Designing a minibinder for ribosomal protein bS6

The starting design is a 65-residue helical minibinder that lies across the β-sheet of its target, the small ribosomal subunit protein bS6 from Cyanophyceae.

Target: MTVALKPFYETMYILRPDLGEELTQQAIEKFKTTLGDLGGEEIQVLNRGRRRLAYPIRKFSDGIYIQLNYYGGSNTVTAFERAMRLSEDVMRYLTIAQEPPEPIPGAEPLDIATPE

Starting design: QSSPRREKFLAFAEYPLGGNPERARQSPAEIIAIYREYLREEREHLSPDSVAGIEEEIRKLEAAQ

The predicted pose of the binder on its target:
Amino acid sequence: MTVALKPFYETMYILRPDLGEELTQQAIEKFKTTLGDLGGEEIQVLNRGRRRLAYPIRKFSDGIYIQLNYYGGSNTVTAFERAMRLSEDVMRYLTIAQEPPEPIPGAEPLDIATPE
Amino acid sequence: QSSPRREKFLAFAEYPLGGNPERARQSPAEIIAIYREYLREEREHLSPDSVAGIEEEIRKLEAAQ
Repeated sequence: MTVALKPFYETMYILRPDLGEELTQQAIEKFKTTLGDLGGEEIQVLNRGRRRLAYPIRKFSDGIYIQLNYYGGSNTVTAFERAMRLSEDVMRYLTIAQEPPEPIPGAEPLDIATPE
Repeated sequence: QSSPRREKFLAFAEYPLGGNPERARQSPAEIIAIYREYLREEREHLSPDSVAGIEEEIRKLEAAQ
């Protein structure tokens, strides 16, 4: 059974690098939960790691890059971006509509795959 | 596997702007050109708030020149 017509999105967001491991993980889980509460479905989280910024943001020269892949409507995206905009932990975010991946039953990658 | 749009999104968000030491030497004008080209190519696929965010970063870089 194919559930057609629900848009697929990728959001990249950048966390401030000074949170420490525990608070970083808490933030990642919080945004995954928030996205789901706002209507995001089949959410995949990819931690792309600490990376240097092309120019400083809030005096930081690096950040922790997190990618979310999900299905949802444009209202889901708008509400989720507002949540990220209001967070003191998120320095930047970017959302783009994408073609959905082909479904693969039984697999849900976290940090196991090389994301590139 | 990757699509061309996903690869461009990742390159914009990560590699050309941050992870390459040679990119760390780019002038504000070069960074602005990269941002404008990305908008020209991907604007219709980006969320409106994402477009506004890139436009604001361009304005900040222009003011710093």

The binder's first helix rests F9, F12 and A13 on a hydrophobic patch formed by target M12, L94 and I96, while its E14 pairs with target R48 and R51. Binder H45 and S47 form backbone hydrogen bonds with target A97 and T95, and binder D49 reaches target R85. The third and fourth helices also touch target Y55.

All structures and effects described here come from prediction, and real binding may differ. Each design places mutations in the parent, the best binder so far.

Does R5→K + L46→G gain or lose predicted affinity compared with the parent? It loses a great deal. Binder R5 and L46 both lie against target I96, and L46 also touches target L94. The mutant cannot be placed reliably, so its contacts are unknown. Glycine removes a hydrophobic side chain and loosens a loop, a plausible cost, though the lysine may contribute.

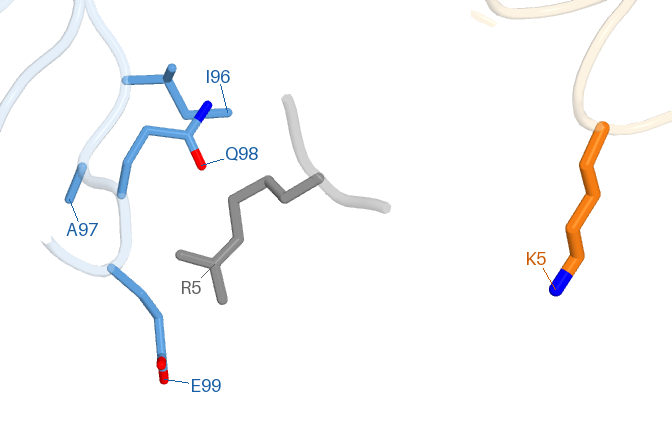
R5→K, overlaid on the parent's pose near target I96 and Q98, with the old side chain gray, the new one orange and target residues blue. Here and below, any dashes link polar atoms that lie close in one sampled model; the text follows the consensus of the predictions, so the two can differ.

Relative to the parent, is R6→S + L10→R + P16→F modelled as tighter or looser? Tighter. In the first helix, S6 trades a salt bridge to target E10 for a hydrogen bond. R10 takes over that bridge and hydrogen-bonds to target Q67, which leucine hardly reached. F16 contacts target L94 and, through its backbone, target Y55, where proline had no lasting contact. Better coverage of the sheet probably helps, and all three mutations enter the new parent.

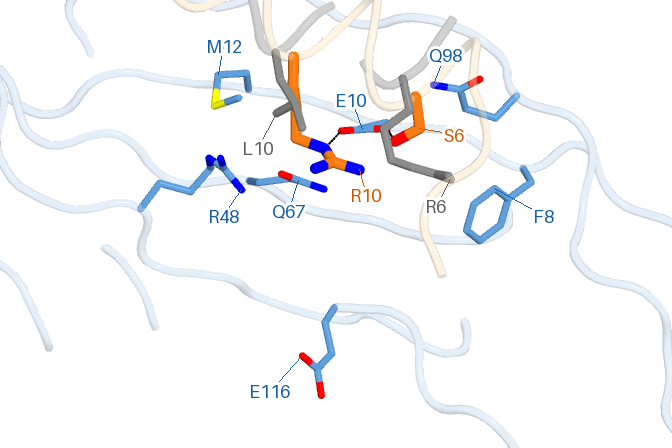
L10→R and R6→S near target E10, R48 and Q67.

Would the prediction prefer S47→T + S50→N over the parent? No, the parent is expected to bind better. T47, in the loop before the fourth helix, touches target E81 and T95 but lacks serine's hydrogen bonds to them. N50 adds a bond to target E81, while binder R10 loses its bridge to target E10. The bulkier pair may crowd the strand edge.

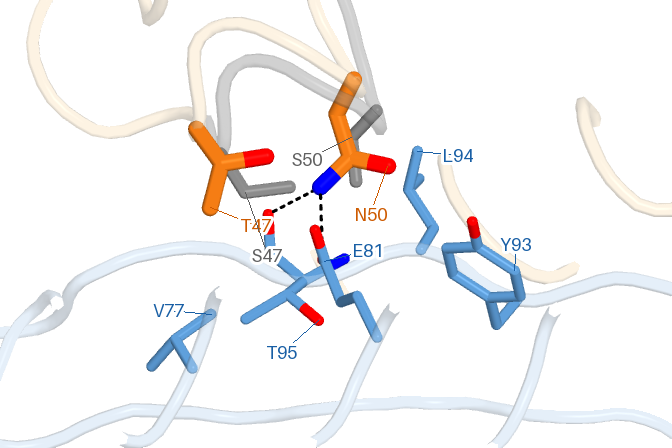
S50→N and S47→T beside target E81, L94 and T95.

Predicted gain, loss or no change from L17→R + R23→I + D49→S? Loss. Binder L17 nestles among target M12, I14, Y65 and R92; arginine leaves M12 and Y65 and brings a like charge near R92. I23 moves from target Y55 to A54, and S49 gives up the salt bridge to target R85. Either charge change could explain the result.

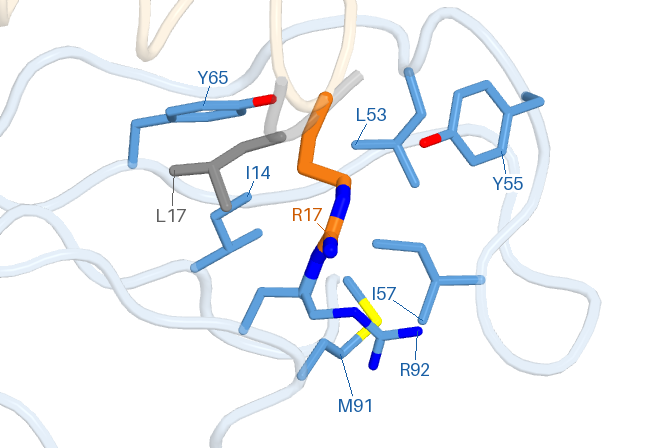
L17→R among target I14, I57, Y65 and R92.

Is R5→I + E14→A + E57→Y expected to hold the target more firmly than the parent does? No, far less firmly. None of the replacements keeps a lasting contact. Binder position 5 leaves target I96 and Q98, position 14 loses its bridges to target R48 and R51, and position 57 loses its bridge to target R92. Removing acidic partners from this arginine-rich face is a likely cause.

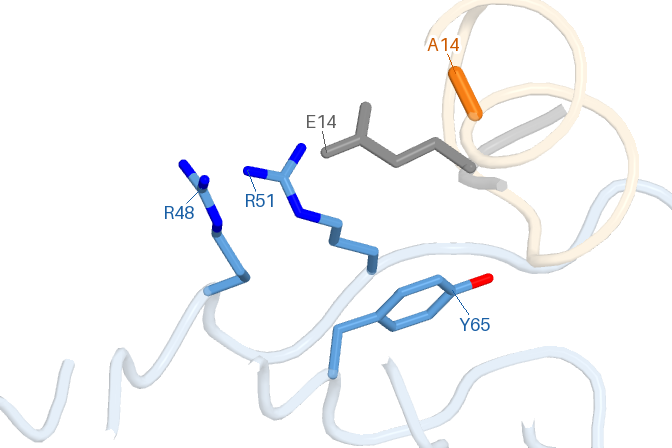
E14→A opposite target R48 and R51.

What does H45→Y do to the computed strength of the complex? Nothing notable, so the parent stays. At the end of the third helix, tyrosine rests on target I96 and keeps the backbone hydrogen bond to target A97, just as histidine does. The larger ring seems to add little.

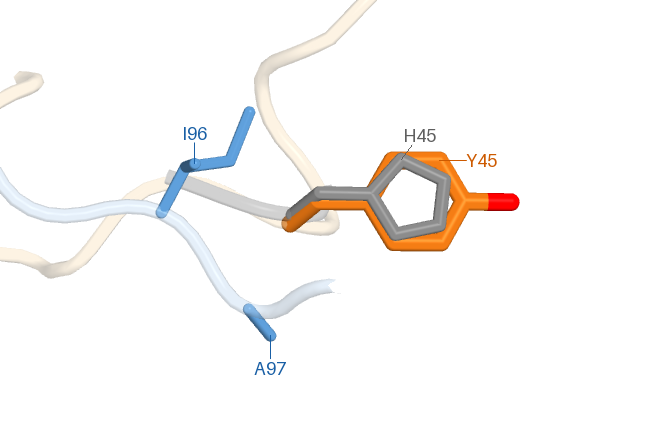
H45→Y beside target I96 and A97.

Does N20→F + L46→F + E57→P gain or lose modelled affinity? It loses heavily. F20 settles against target A54, and F46 reaches target T95 as well as I96. However, P57 gives up the salt bridge to target R92 and puts a helix-breaking residue in the fourth helix. These costs may outweigh the added packing.

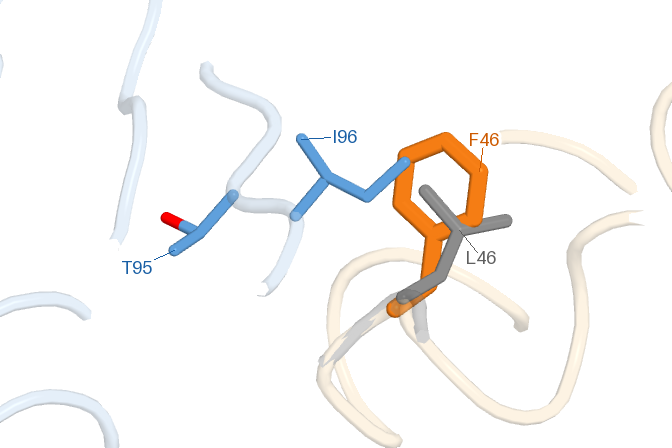
L46→F against target T95 and I96.

Is H45→V predicted to be tighter or looser than the parent? Neither; it roughly matches, and is not carried forward. Valine also touches target I96 and preserves the backbone bond to target A97. Three quite different side chains behave alike here, suggesting that the backbone does the important work.

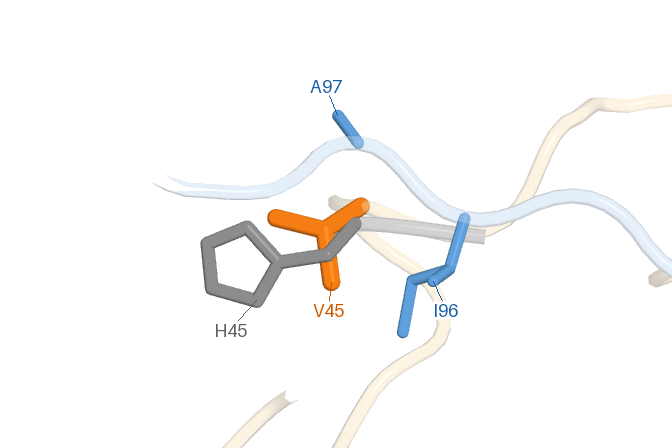
H45→V beside target I96 and A97.

Would A13→P + F16→L be preferred for engaging the target? No, the parent is predicted to bind far better. P13 touches target L94 in place of M12, and L16 loses target L94 and the backbone bond to target Y55. The binder shifts, pulling F9 off target E10 and L94. Proline probably distorts the first helix, though the missing aromatic ring may also matter.

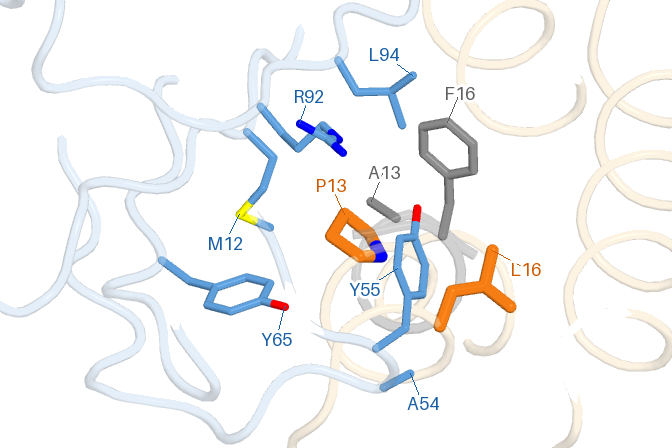
A13→P and F16→L near target M12, Y55 and L94.

Computed gain, loss or no change from S47→T + D49→E? Gain, and both join the parent. With serine still at binder position 50, T47 keeps its hydrogen bonds to target E81 and T95 and packs against both. The longer E49 retains the bridge to target R85 and the bond to target Y93, while adding contact with target E81 despite their like charges. The benefit seems to be closer packing with polar bonds intact.

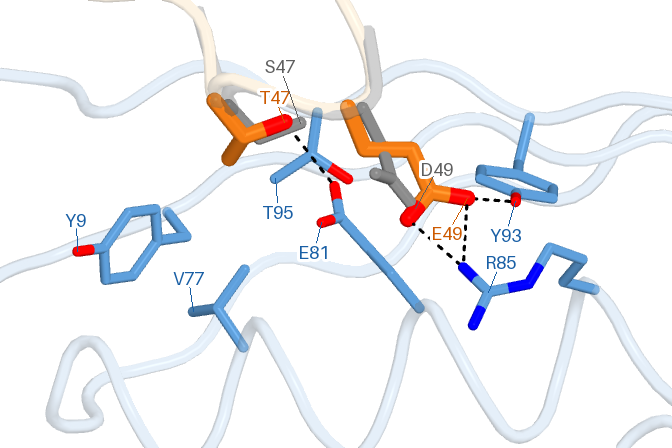
D49→E and S47→T near target E81, R85, Y93 and T95.

Does E57→D leave the target more firmly bound in the model? Yes, more firmly, making this the new parent. Aspartate keeps the salt bridge to target R92 without glutamate's packing against it, and binder R10 gains contact with target M12. A shorter side chain may sacrifice less freedom in forming the bridge, but the contacts do not settle the reason.

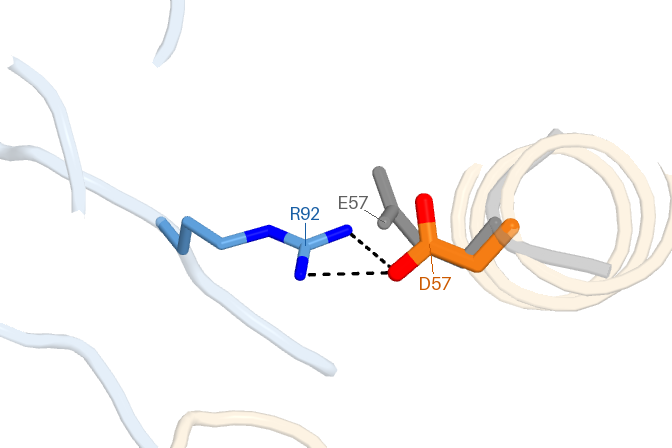
E57→D facing target R92.

What does A13→T + E42→L + E49→D do to the predicted strength of the complex? It weakens it greatly. T13 still meets target M12, and L42 gains packing on target I96, but D49 no longer bridges to target R85. Aspartate made that bridge in earlier parents, so length alone is an incomplete explanation. Branched threonine may also sit poorly in the first helix.

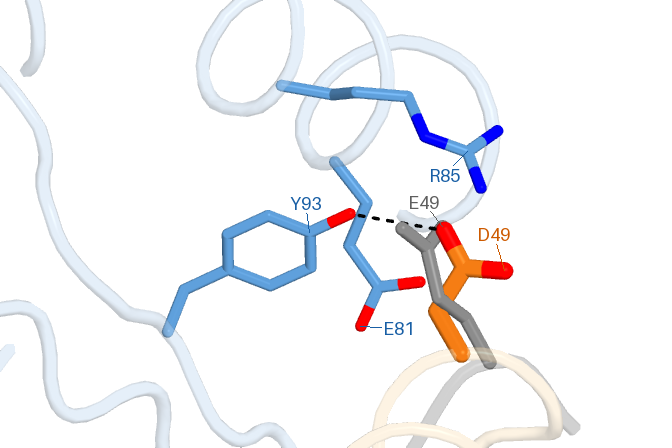
E49→D near target E81, R85 and Y93.

Does Q1→V + A13→Y + N20→W gain or lose expected affinity? It loses a lot. Neither V1 nor W20 holds on to the target. Y13 extends beyond target M12 to R48 and Q67, while binder R10 loses its packing on target M12 and Q67. The ring may be displacing a useful neighbor.

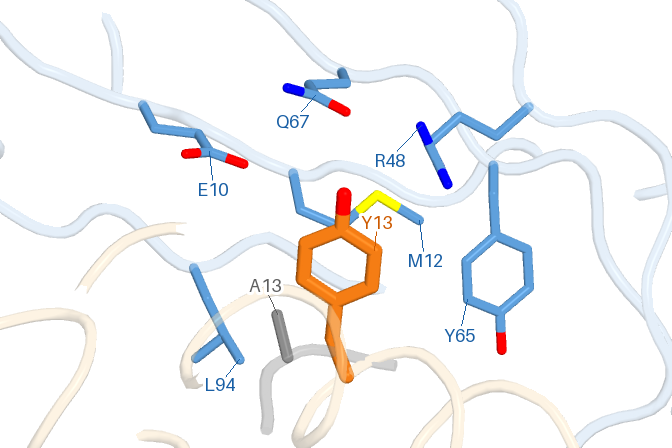
A13→Y among target M12, R48 and Q67.

Is F9→Y + A24→F + I54→F a tighter or looser binder in the prediction? Far looser. In the parent, F9 covers target E10, L94, T95 and I96, A24 meets target A54, and I54 touches target L94. No dependable pose emerges for the mutant. All three side chains grow, so crowding is plausible, but none can be singled out.

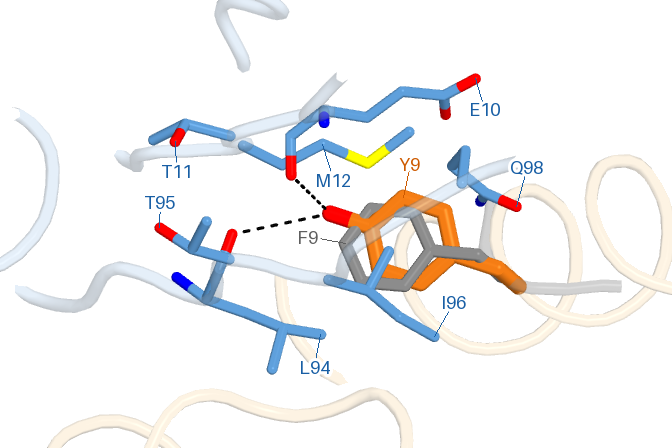
F9→Y near target E10, L94, T95 and I96.

Would S50→N be preferred over the parent? No, the parent is modelled to bind much better. Asparagine keeps serine's contacts with target L94 and T95 and adds a hydrogen bond to target E81. Yet binder T47 loses its packing and backbone bond with target T95. That bond also vanished in the earlier N50 design, suggesting that asparagine pries the loop from the strand.

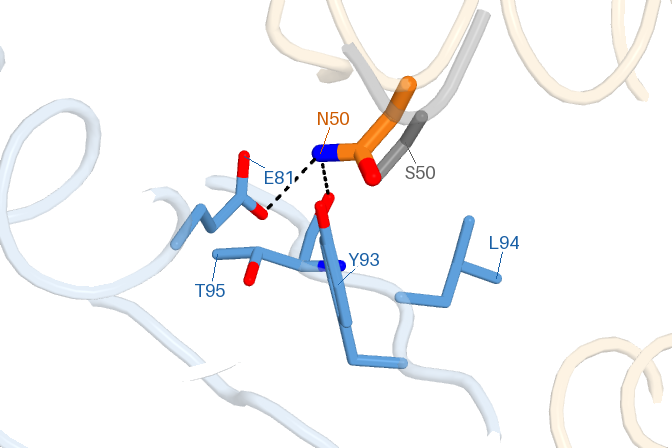
S50→N beside target E81, L94 and T95.

Predicted gain, loss or no change from L17→V + E49→N? A large loss. V17 gives up leucine's packing on target M12, I14, R92 and Y93, instead touching target Y65 and forming backbone bonds to target L53 and A54. Neutral N49 bonds to target E81 but loses the bridge to target R85. Both the emptied pocket and the missing charge probably count.

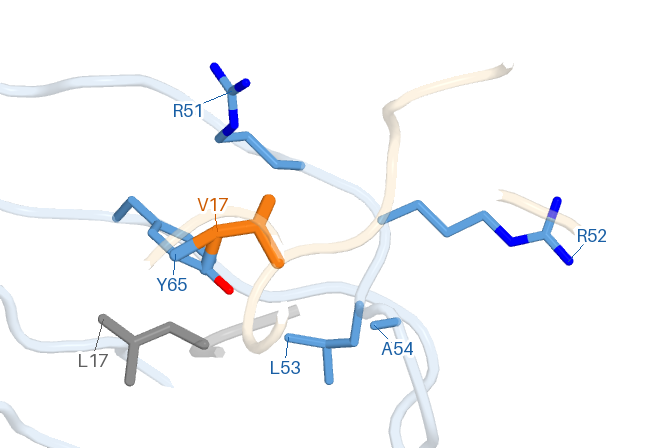
L17→V near target L53, A54 and Y65, with the old binder overlaid on the new pose.

The best design overall carries R6→S + L10→R + P16→F + S47→T + D49→E + E57→D. It ranks far above the start, with a confidently predicted interface.

Final design: QSSPRSEKFRAFAEYFLGGNPERARQSPAEIIAIYREYLREEREHLTPESVAGIEEDIRKLEAAQ

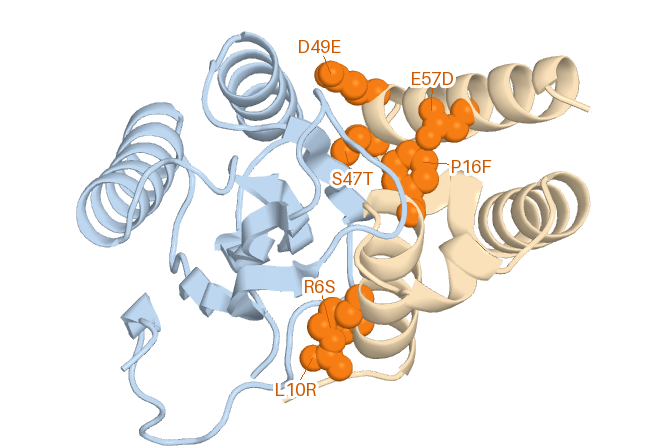
The final complex, with the target pale blue, the binder pale orange and side chains that differ from the start as orange spheres.

The predictions favor hydrophobic cover for the sheet around target M12, L94 and I96, supplied by binder F9, F12, F16, L17, L46 and I54, with a small alanine at 13. They favor acids facing the target's arginines: binder E14 for R48 and R51, E49 for R85, and the short D57 for R92. Binder S6 and R10 lie beside target E10 and Q67. Along the strand edge, binder T47 and a small S50 preserve backbone bonding to target T95, while binder position 45 tolerates varied side chains.

They disfavor asparagine at binder position 50. Less certainly, because the mutations came in groups, they also disfavor removing those acids, putting proline within helices, replacing L17, and adding bulk at binder positions 9, 13, 24 or 54.